# Fitting an antibody to a YolD-like protein

How can a binder cover a surface where oily and charged groups lie side by side? That is the problem posed by this site on a YolD-like family protein from Lysinibacillus. A helix and neighbouring strands offer hydrophobic side chains mixed with acids, bases and amides, and burying a polar group usually costs energy unless it finds a partner.

The target sequence is: MKYDKKRDLTEWELEEIEQTIQRAFKLQKLVKLMLWDQNKLLGQVGLITGIDVYKKQLLLETDLSIKRINFDMIQKASLVDADD

The starting antibody Fv is: VH: QVQLPESGPRLVKPSETLSLTCSVSGESIDDDDYLWTWIRQHPGKGLEWIGNIHDSGTTHYSPSLKTRLTISIDTSKNQFYLRLNSATAADTAVYYCARLTESFRSSGSQLLDRYVWGQGTTVTVSS VL: DIVMTQSPLSLPVTPGEPASISCRSSQSYVSSFLSLFLDWYLQKPGQSPQLLIYLGMFQASGVPDRFSGSGSGTYFTLKISRVEAEDVGVYYCMQIAQPPWTFGQGTKVEIK

In silico complex, binder last:
């Protein structure tokens, strides 16, 4: 899916992302991140295994690799739910 | 067993340079996980961040002190330094060095071992 | 600069009772992940500061379970579920989200 521009997040959306990241990191639960990268919105699923404050990045371990995710790319975060 | 003793003159005359050394023992200062930090506390007051240096030499300085401030590191001596030019009575404080981190991992060493503060040294700026 | 404002500045407590200290940041809401970059420190009389809480809500190693941190956006809280006599001292919040790193003014906790 392709968007023409990056959406500015509300205070409420930023707070929700922060709390989800904290919980995912503390509890080592799978998280889905929606990332704005190069005019695309892409989903990634994995474990947050690190947070680098000065670099403003988190480490996301997926099935295939460890990715560095810039904080400013994150548009949404949610814990992975169990299927019905 | 990491220790961060501060050393340097306890009395500095106005207009002279305040110079302090933090000597790191129990580990190598060239570890890239840490920010080697100076913090001060004025008499009866709260804590004030002065600045920090990474082992690469990258620094960040408090804007209120930046024009007078130099923080440097010598990895071969396992030391980092504070130099504050043109001292005034307003610079009288307890000066702490600290090893802090901005890098958090879900595995690895306990956080308490990664955050270490020195005992502090009192510097008085007076004639 | 991000200004951190603590409340209250003085907190007399009765042992066994809960206590709460707040910290509010001046940062604009649009770009701040401040809850991820907030530490709480305790400075006991005559000692260097010691870390209690990091990343807004994580207890540092060896810190008793009665200490907890919470908050989001620009408002953060340190809670002590049951105050002990050994908890006296000055509590500081500190933001590490962006330089200059800044502390709150401190909250002096003392036994009534």
């Amino acid at each position: 899916m392709k968007y023409d521009k990056k959406r500015d997040l509300t205070e409420w959306e930023l707070e929700e992302i922060e709390q989800t990241i904290q919980r995912a990191f503390k509890l080592q639960k799978l998280v889905k991140l929606m990332l704005w990268d190069q005019n695309k919105l892409l989903g990634q699923v994995g474990l947050i295994t690190g947070i680098d404050v000065y670099k403003k990045q988190l480490l996301l371990e997926t099935d295939l690799s460890i990715k560095r995710i810039n904080f400013d790319m994150i548009q949404k975060a949610s814990l992975v739910d169990a299927d019905d | 067993q990491v220790q961060l003793p501060e050393s340097g003159p306890r009395l500095v005359k106005p207009s002279e340079t305040l110079s302090l050394t933090c000597s790191v023992s129990g580990e190598s200062i060239d570890d890239d996980d840490y920010l080697w930090t100076w913090i001060r506390q004025h008499p009866g007051k709260g804590l004030e961040w002065i600045g920090n240096i990474h082992d690469s030499g990258t620094t960040h300085y408090s804007p209120s002190l930046k024009t007078r401030l130099t923080i440097s590191i010598d990895t071969s001596k396992n030391q980092f330094y504070l130099r504050l030019n043109s001292a005034t009575a307003a610079d009288t404080a307890v000066y702490y060095c600290a090893r802090l981190t901005e890098s958090f991992r879900s595995s690895g060493s306990q956080l308490l071992d990664r955050y270490v503060w020195g005992q502090g040294t009192t510097v008085t700026v007076s004639s | 600069d991000i200004v951190m404002t603590q409340s209250p500045l003085s907190l007399p407590v009765t042992p066994g009772e809960p206590a709460s200290i707040s910290c509010r940041s001046s940062q604009s809401y649009v770009s701040s992940f401040l809850s991820l970059f907030l530490d709480w420190y305790l400075q006991k009389p005559g000692q260097s500061p010691q870390l209690l809480i990091y990343l807004g809500m994580f207890q540092a190693s060896g810190v008793p379970d009665r200490f907890s941190g919470s908050g989001s956006g620009t408002y953060f809280t340190l809670k002590i579920s049951r105050v002990e006599a050994e908890d006296v001292g000055v509590y500081y919040c500190m933001q590490i989200a962006q330089p200059p790193w800044t502390f709150g003014q401190g909250t002096k906790v003392e036994i009534k």

All structures and binding changes here are computed by a model that scores predicted interfaces, and none is measured. Binder residues are marked HC (heavy chain) or LC (light chain), and unmarked residues belong to the target. Numbering is sequential along each chain. Each step is built on the running best and compared with it.

## LC S32->R

What does an arginine do at this spot in CDR-L1? The design is inferior by the score. The serine only grazes E18, and the arginine forms no salt bridge with that acid, merely brushing F71. Framework residue LC S72 also loses contact with E15. The likely lesson is that a charge brings little without a partner.

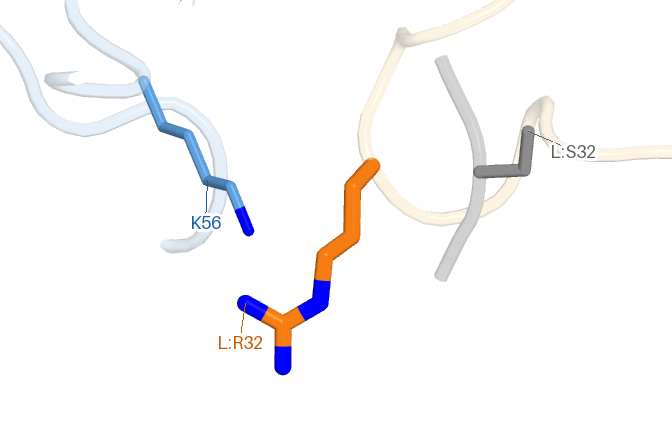
LC S32->R is shown near target K56, with the old side chain gray, the new one orange and the target's residues blue. The close-ups each come from a single predicted structure, whose polar contacts are dashed; some don't hold up in repeat predictions, and the text doesn't count them.

## HC F104->Y / LC W101->P

What if CDR-H3 gains a hydroxyl while CDR-L3 trades tryptophan for proline? By the score, the pair is inferior. The tyrosine keeps the phenylalanine's contacts with F25 and V53 and its backbone hydrogen bond to I51. The proline, however, gives up the tryptophan's contact with Y54. HC H60 leaves Y54 too, and HC S103 and HC R105 lose their polar links to D52. Uncovering Y54 is a plausible cost, but the replacements are not tested separately.

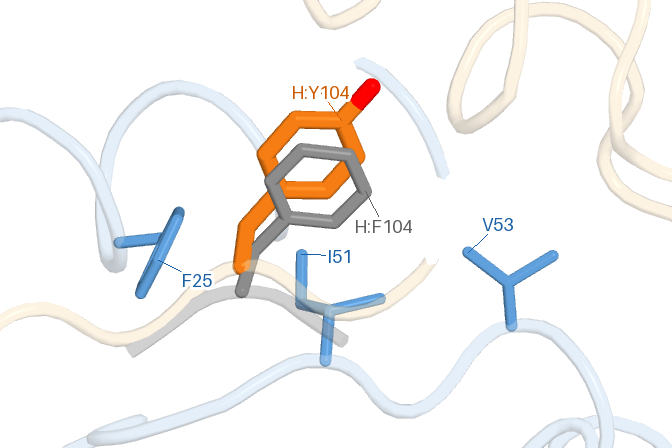
HC F104->Y is shown with target F25, I51 and V53.

## LC G56->K

How does lysine fare in place of a CDR-L2 glycine? It proves inferior by the score. Glycine lies at the fringe of Q22, and lysine only skims Q22 and E18, making no salt bridge. LC F33 and LC L36 gain contacts, while the backbone of LC L34 loses its hydrogen bond to E18. The long, charged side chain may disturb its neighbours for little return.

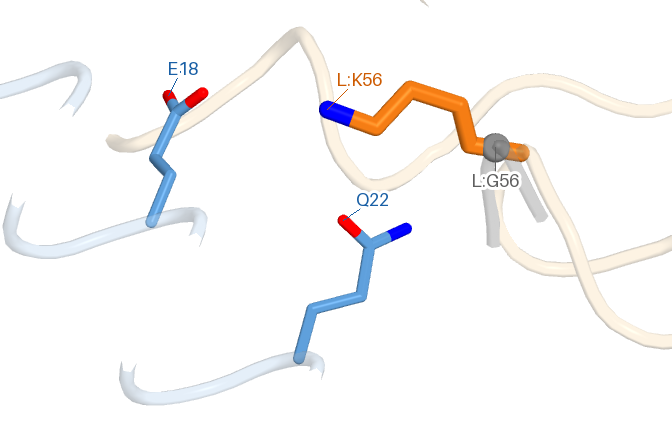
LC G56->K is shown with target E18 and Q22.

## LC F58->R

Can arginine stand in for a CDR-L2 phenylalanine? The score marks the result as inferior. The ring rests against K26, whereas arginine hardly reaches K26 or F25. Elsewhere, the LC G73 backbone gains a hydrogen bond to E18 and HC H60 loses Y54. A lysine's hydrocarbon stem can accommodate a ring, but its charged tip probably makes it a poor neighbour for another cation.

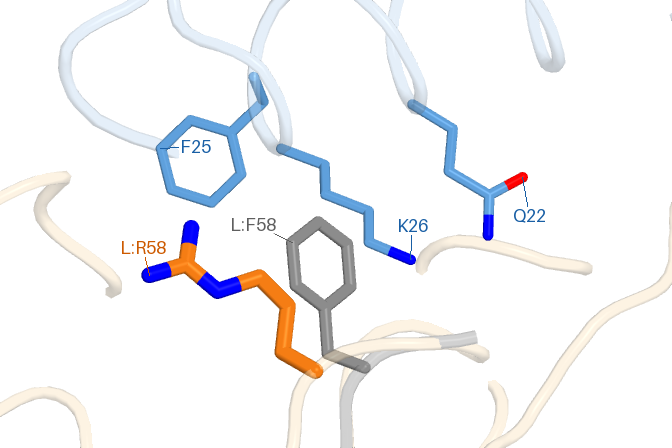
LC F58->R is shown with target Q22, F25 and K26.

## HC S103->Y / LC G56->N

What follows from a tyrosine in CDR-H3 and an asparagine in CDR-L2? This combination is inferior by the score. The tyrosine exchanges the serine's hydrogen bond to D52 for a broad contact across G50, I51, D52 and L59. HC R105 meanwhile loses D52 and L59 and moves away from R68. The asparagine stays marginal at Q22, although LC S35 gains a hydrogen bond there. The ring may be crowding out HC R105, but neither replacement can be blamed alone.

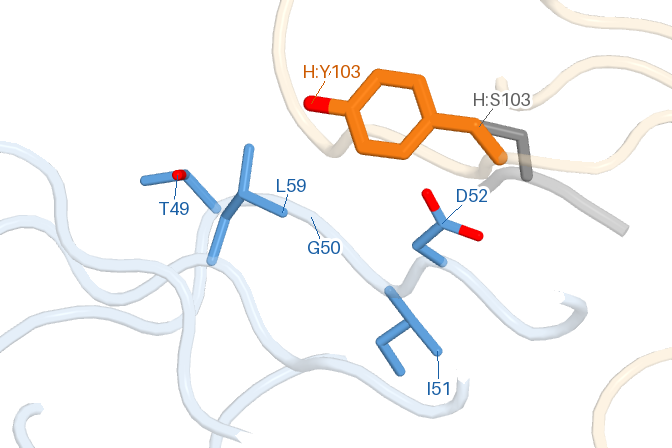
HC S103->Y is shown with target T49, G50, I51, D52 and L59.

## LC F33->R

How does the design respond when a CDR-L1 phenylalanine becomes arginine? It comes out inferior by the score. The ring lies among L14, I17, E18 and F71. Arginine keeps L14 and F71, reaches D72 and hydrogen bonds to the I74 backbone, but leaves I17 and E18. LC L34 also picks up F71. The new bond apparently cannot pay for putting a charge in a largely hydrophobic patch.

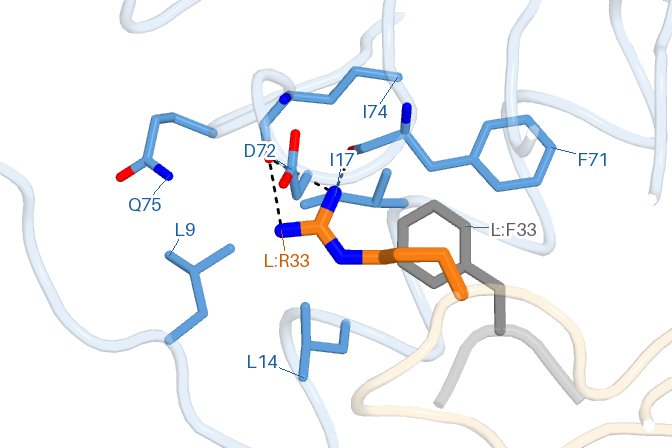
LC F33->R is shown with target L14, I17, F71, D72 and I74 among its neighbours.

## HC E102->V

What happens when a CDR-H3 glutamate becomes valine? The design is superior by the score and becomes the running best. Glutamate places its negative charge near D52. Valine removes that pairing, keeps the backbone hydrogen bond to V53 and the contact with Y54, and adds nonpolar contact with V53. LC F33, LC F37 and LC L55 gain contacts as well.

The glutamate's hydrogen bond to the Y54 backbone disappears, as do the hydrogen bond from HC S103 and the salt bridge from HC R105 to D52. Relief of repulsion and a better hydrophobic fit seem to outweigh these losses.

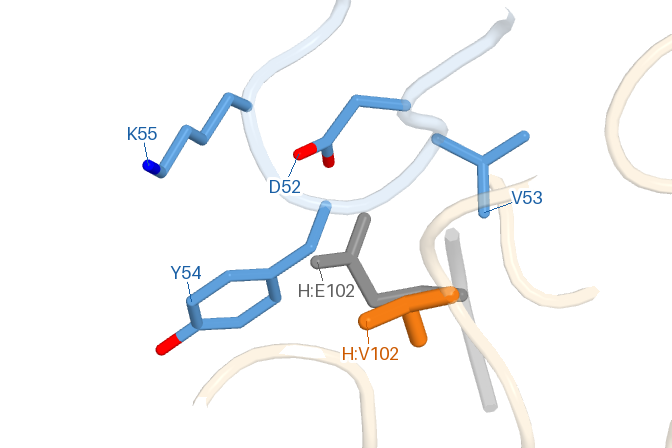
HC E102->V is shown with target D52, V53, Y54 and K55.

## HC R105->I

Does the same hold when a CDR-H3 arginine becomes isoleucine? This design is inferior by the score. The arginine sits near the like charge of R68, but it also lies against L59. Isoleucine makes only glancing contact with L59, F25, T49 and G50, and HC S106 loses Q28. The arginine's reach may therefore be worth more than its repulsion costs.

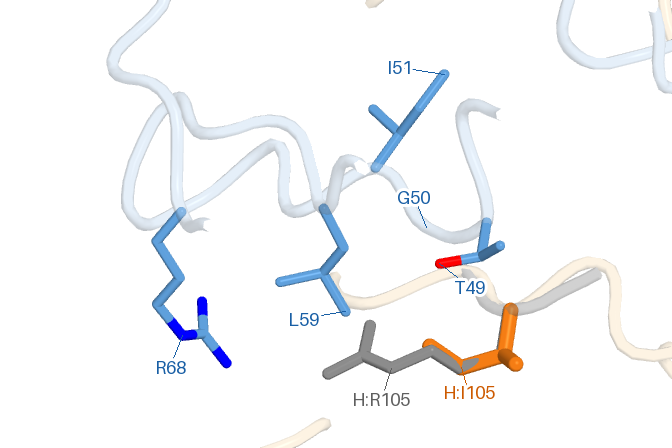
HC R105->I is shown with target T49, G50, I51, L59 and R68.

## HC L35->V / HC S106->Y

What comes of a smaller side chain in CDR-H1 and a larger one in CDR-H3? The score rates the pair superior, and both replacements enter the running best. Valine touches Y54 as leucine does. Tyrosine keeps the serine's contacts with Q28 and T49, including the backbone-to-backbone hydrogen bond. It gives up the other bond to the T49 backbone, but lies against F25 and hydrogen bonds to the backbone of F25 and K26.

Around it, HC L111 gains F25 as HC F104 loses it, and the LC M57 backbone bonds to K26. The tyrosine's bridge from strand to helix is an appealing explanation, though this step cannot divide the credit.

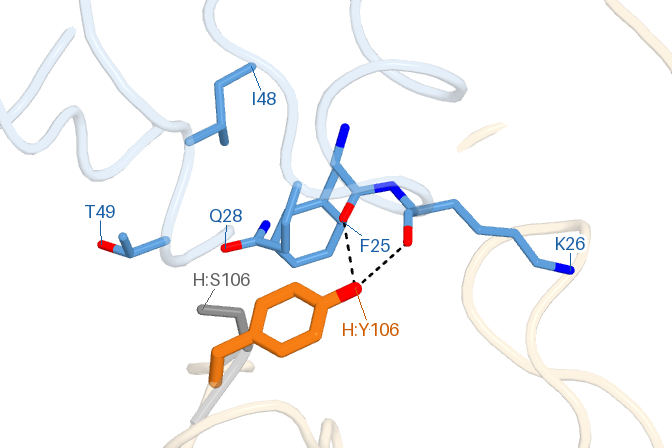
HC S106->Y is shown with target F25, K26, Q28, I48 and T49.

## LC F58->P / LC A97->S

How do a proline in CDR-L2 and a serine in CDR-L3 work together? They are inferior by the score. Proline abandons the ring's contacts with F25 and K26, while serine simply retains the alanine's backbone hydrogen bond to K56. Hydrogen bonds from LC M57, LC S72 and LC G73 to the helix also vanish. Proline's rigid backbone may unsettle this region, but its effect is not isolated.

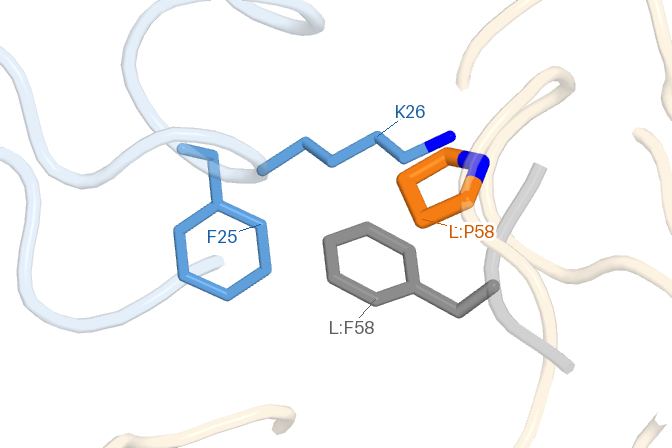
LC F58->P is shown with target F25 and K26.

## HC Y106->F

Does the hydroxyl of this CDR-H3 tyrosine matter? Without it, the design is inferior by the score. Phenylalanine still meets F25 and Q28 and keeps the backbone bond to T49. It loses the hydrogen bonds to the F25 and K26 backbone, along with its close fit against T49. Because only the hydroxyl differs, this is good evidence that it anchors the ring in the model.

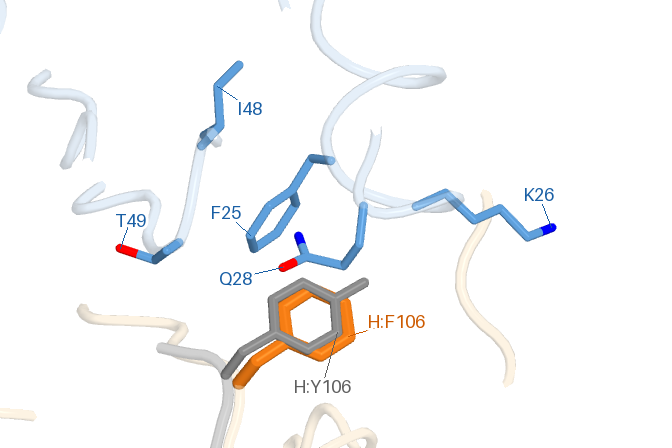
HC Y106->F is shown with target F25, K26, Q28, I48 and T49.

## LC L36->F / LC F58->V

What if CDR-L1 gains a ring and CDR-L2 loses one? The score is about level, so the running best stays. Phenylalanine adds I21 to the leucine's contacts with Q22 and I51, while valine makes no lasting contact with the target. LC L55 takes up F25, and LC S72 bonds to E15. Gains and losses may cancel, and the LC F58 ring is evidently dispensable in this combination.

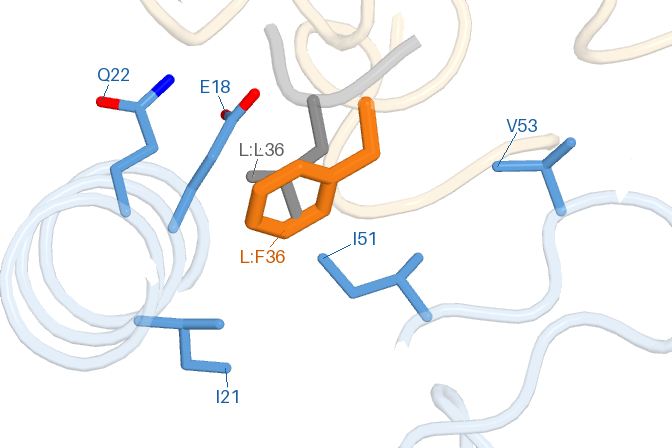
LC L36->F is shown with target E18, I21, Q22, I51 and V53.

## HC S103->A

What changes when this CDR-H3 serine loses its hydroxyl? By the score, very little, and the replacement is not kept. In the running best, serine only skirts I51 and D52, so alanine has no hydrogen bond to forfeit and settles against D52. HC H60 regains Y54, while LC M57 loses its bond to K26. Either small residue seems acceptable.

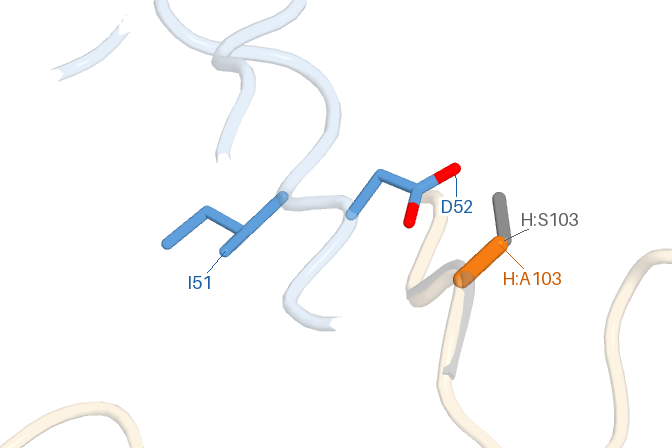
HC S103->A is shown with target I51 and D52.

## LC S35->L / LC L36->Y

How does CDR-L1 take larger side chains at adjacent positions? The design roughly ties with the running best, which is retained. The new leucine bonds to E18 through its backbone, replacing the serine's hydrogen bond, and covers Q22 and I51. Tyrosine leaves I51, meets E18 and hydrogen bonds to Q22. LC L34 loses its bond to E18. The loop appears to redistribute its contacts without net benefit.

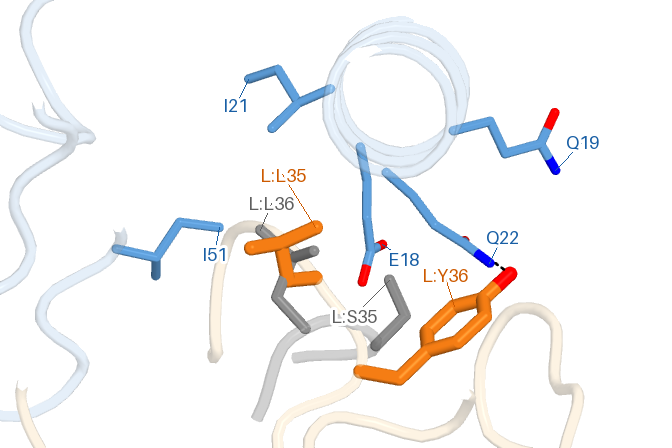
LC S35->L / LC L36->Y is shown with target E18, Q19, I21, Q22 and I51.

## LC F33->Y / LC G56->N

What do a tyrosine in CDR-L1 and an asparagine in CDR-L2 achieve together? The score hardly moves, and neither is carried forward. Tyrosine keeps F71 but swaps I17, E18, I21 and I74 for L14 and D72. Asparagine skims Q22, where glycine has no stable contact. The contacts do not explain why so large a shift is tolerated.

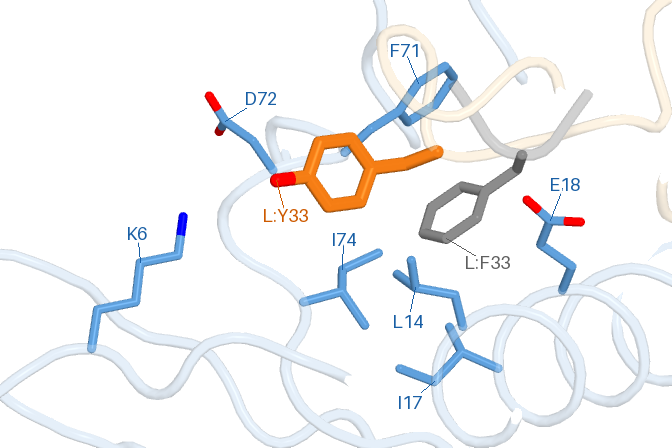
LC F33->Y is shown with target L14, I17, E18, F71, D72 and I74 among its neighbours.

## The resulting design

The best design carries HC L35->V / HC E102->V / HC S106->Y. It is far superior to the start by the score, and its interface is predicted with confidence.

Its sequence is: VH: QVQLPESGPRLVKPSETLSLTCSVSGESIDDDDYVWTWIRQHPGKGLEWIGNIHDSGTTHYSPSLKTRLTISIDTSKNQFYLRLNSATAADTAVYYCARLTVSFRYSGSQLLDRYVWGQGTTVTVSS VL: DIVMTQSPLSLPVTPGEPASISCRSSQSYVSSFLSLFLDWYLQKPGQSPQLLIYLGMFQASGVPDRFSGSGSGTYFTLKISRVEAEDVGVYYCMQIAQPPWTFGQGTKVEIK

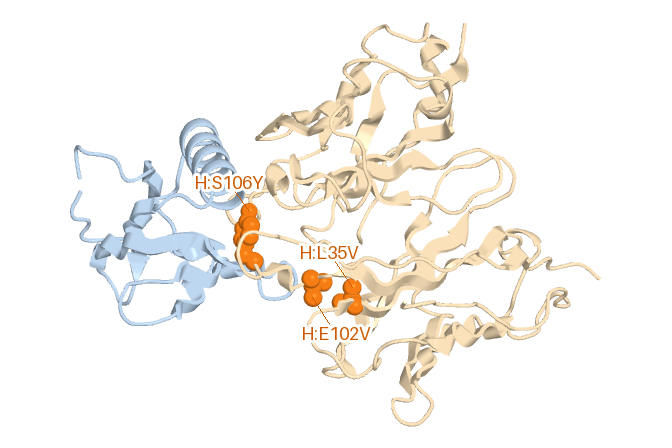
The whole final complex is shown with the target pale blue, the binder pale orange and the side chains that differ from the start as orange spheres.

## What this target wants

The predictions favor a CDR-H3 that pairs backbone to backbone with T49, I51 and V53. At HC 102 they prefer valine, uncharged beside D52 and snug against V53 and Y54. At HC 106 they prefer tyrosine, with its ring against F25 and its hydroxyl reaching the helix backbone. HC 105 does better with arginine, which reaches L59, than with isoleucine, and HC 103 accepts serine or alanine.

On the light chain, the predictions favor an aromatic ring at LC 33 beside F71, with LC L36 and LC F37 covering the surface around I51. LC 35 and LC 36 tolerate some variation. The changes to avoid are positive charges at LC 32, 33, 56 and 58 and, less certainly, prolines at LC 58 and 101 or a bulky ring at HC 103.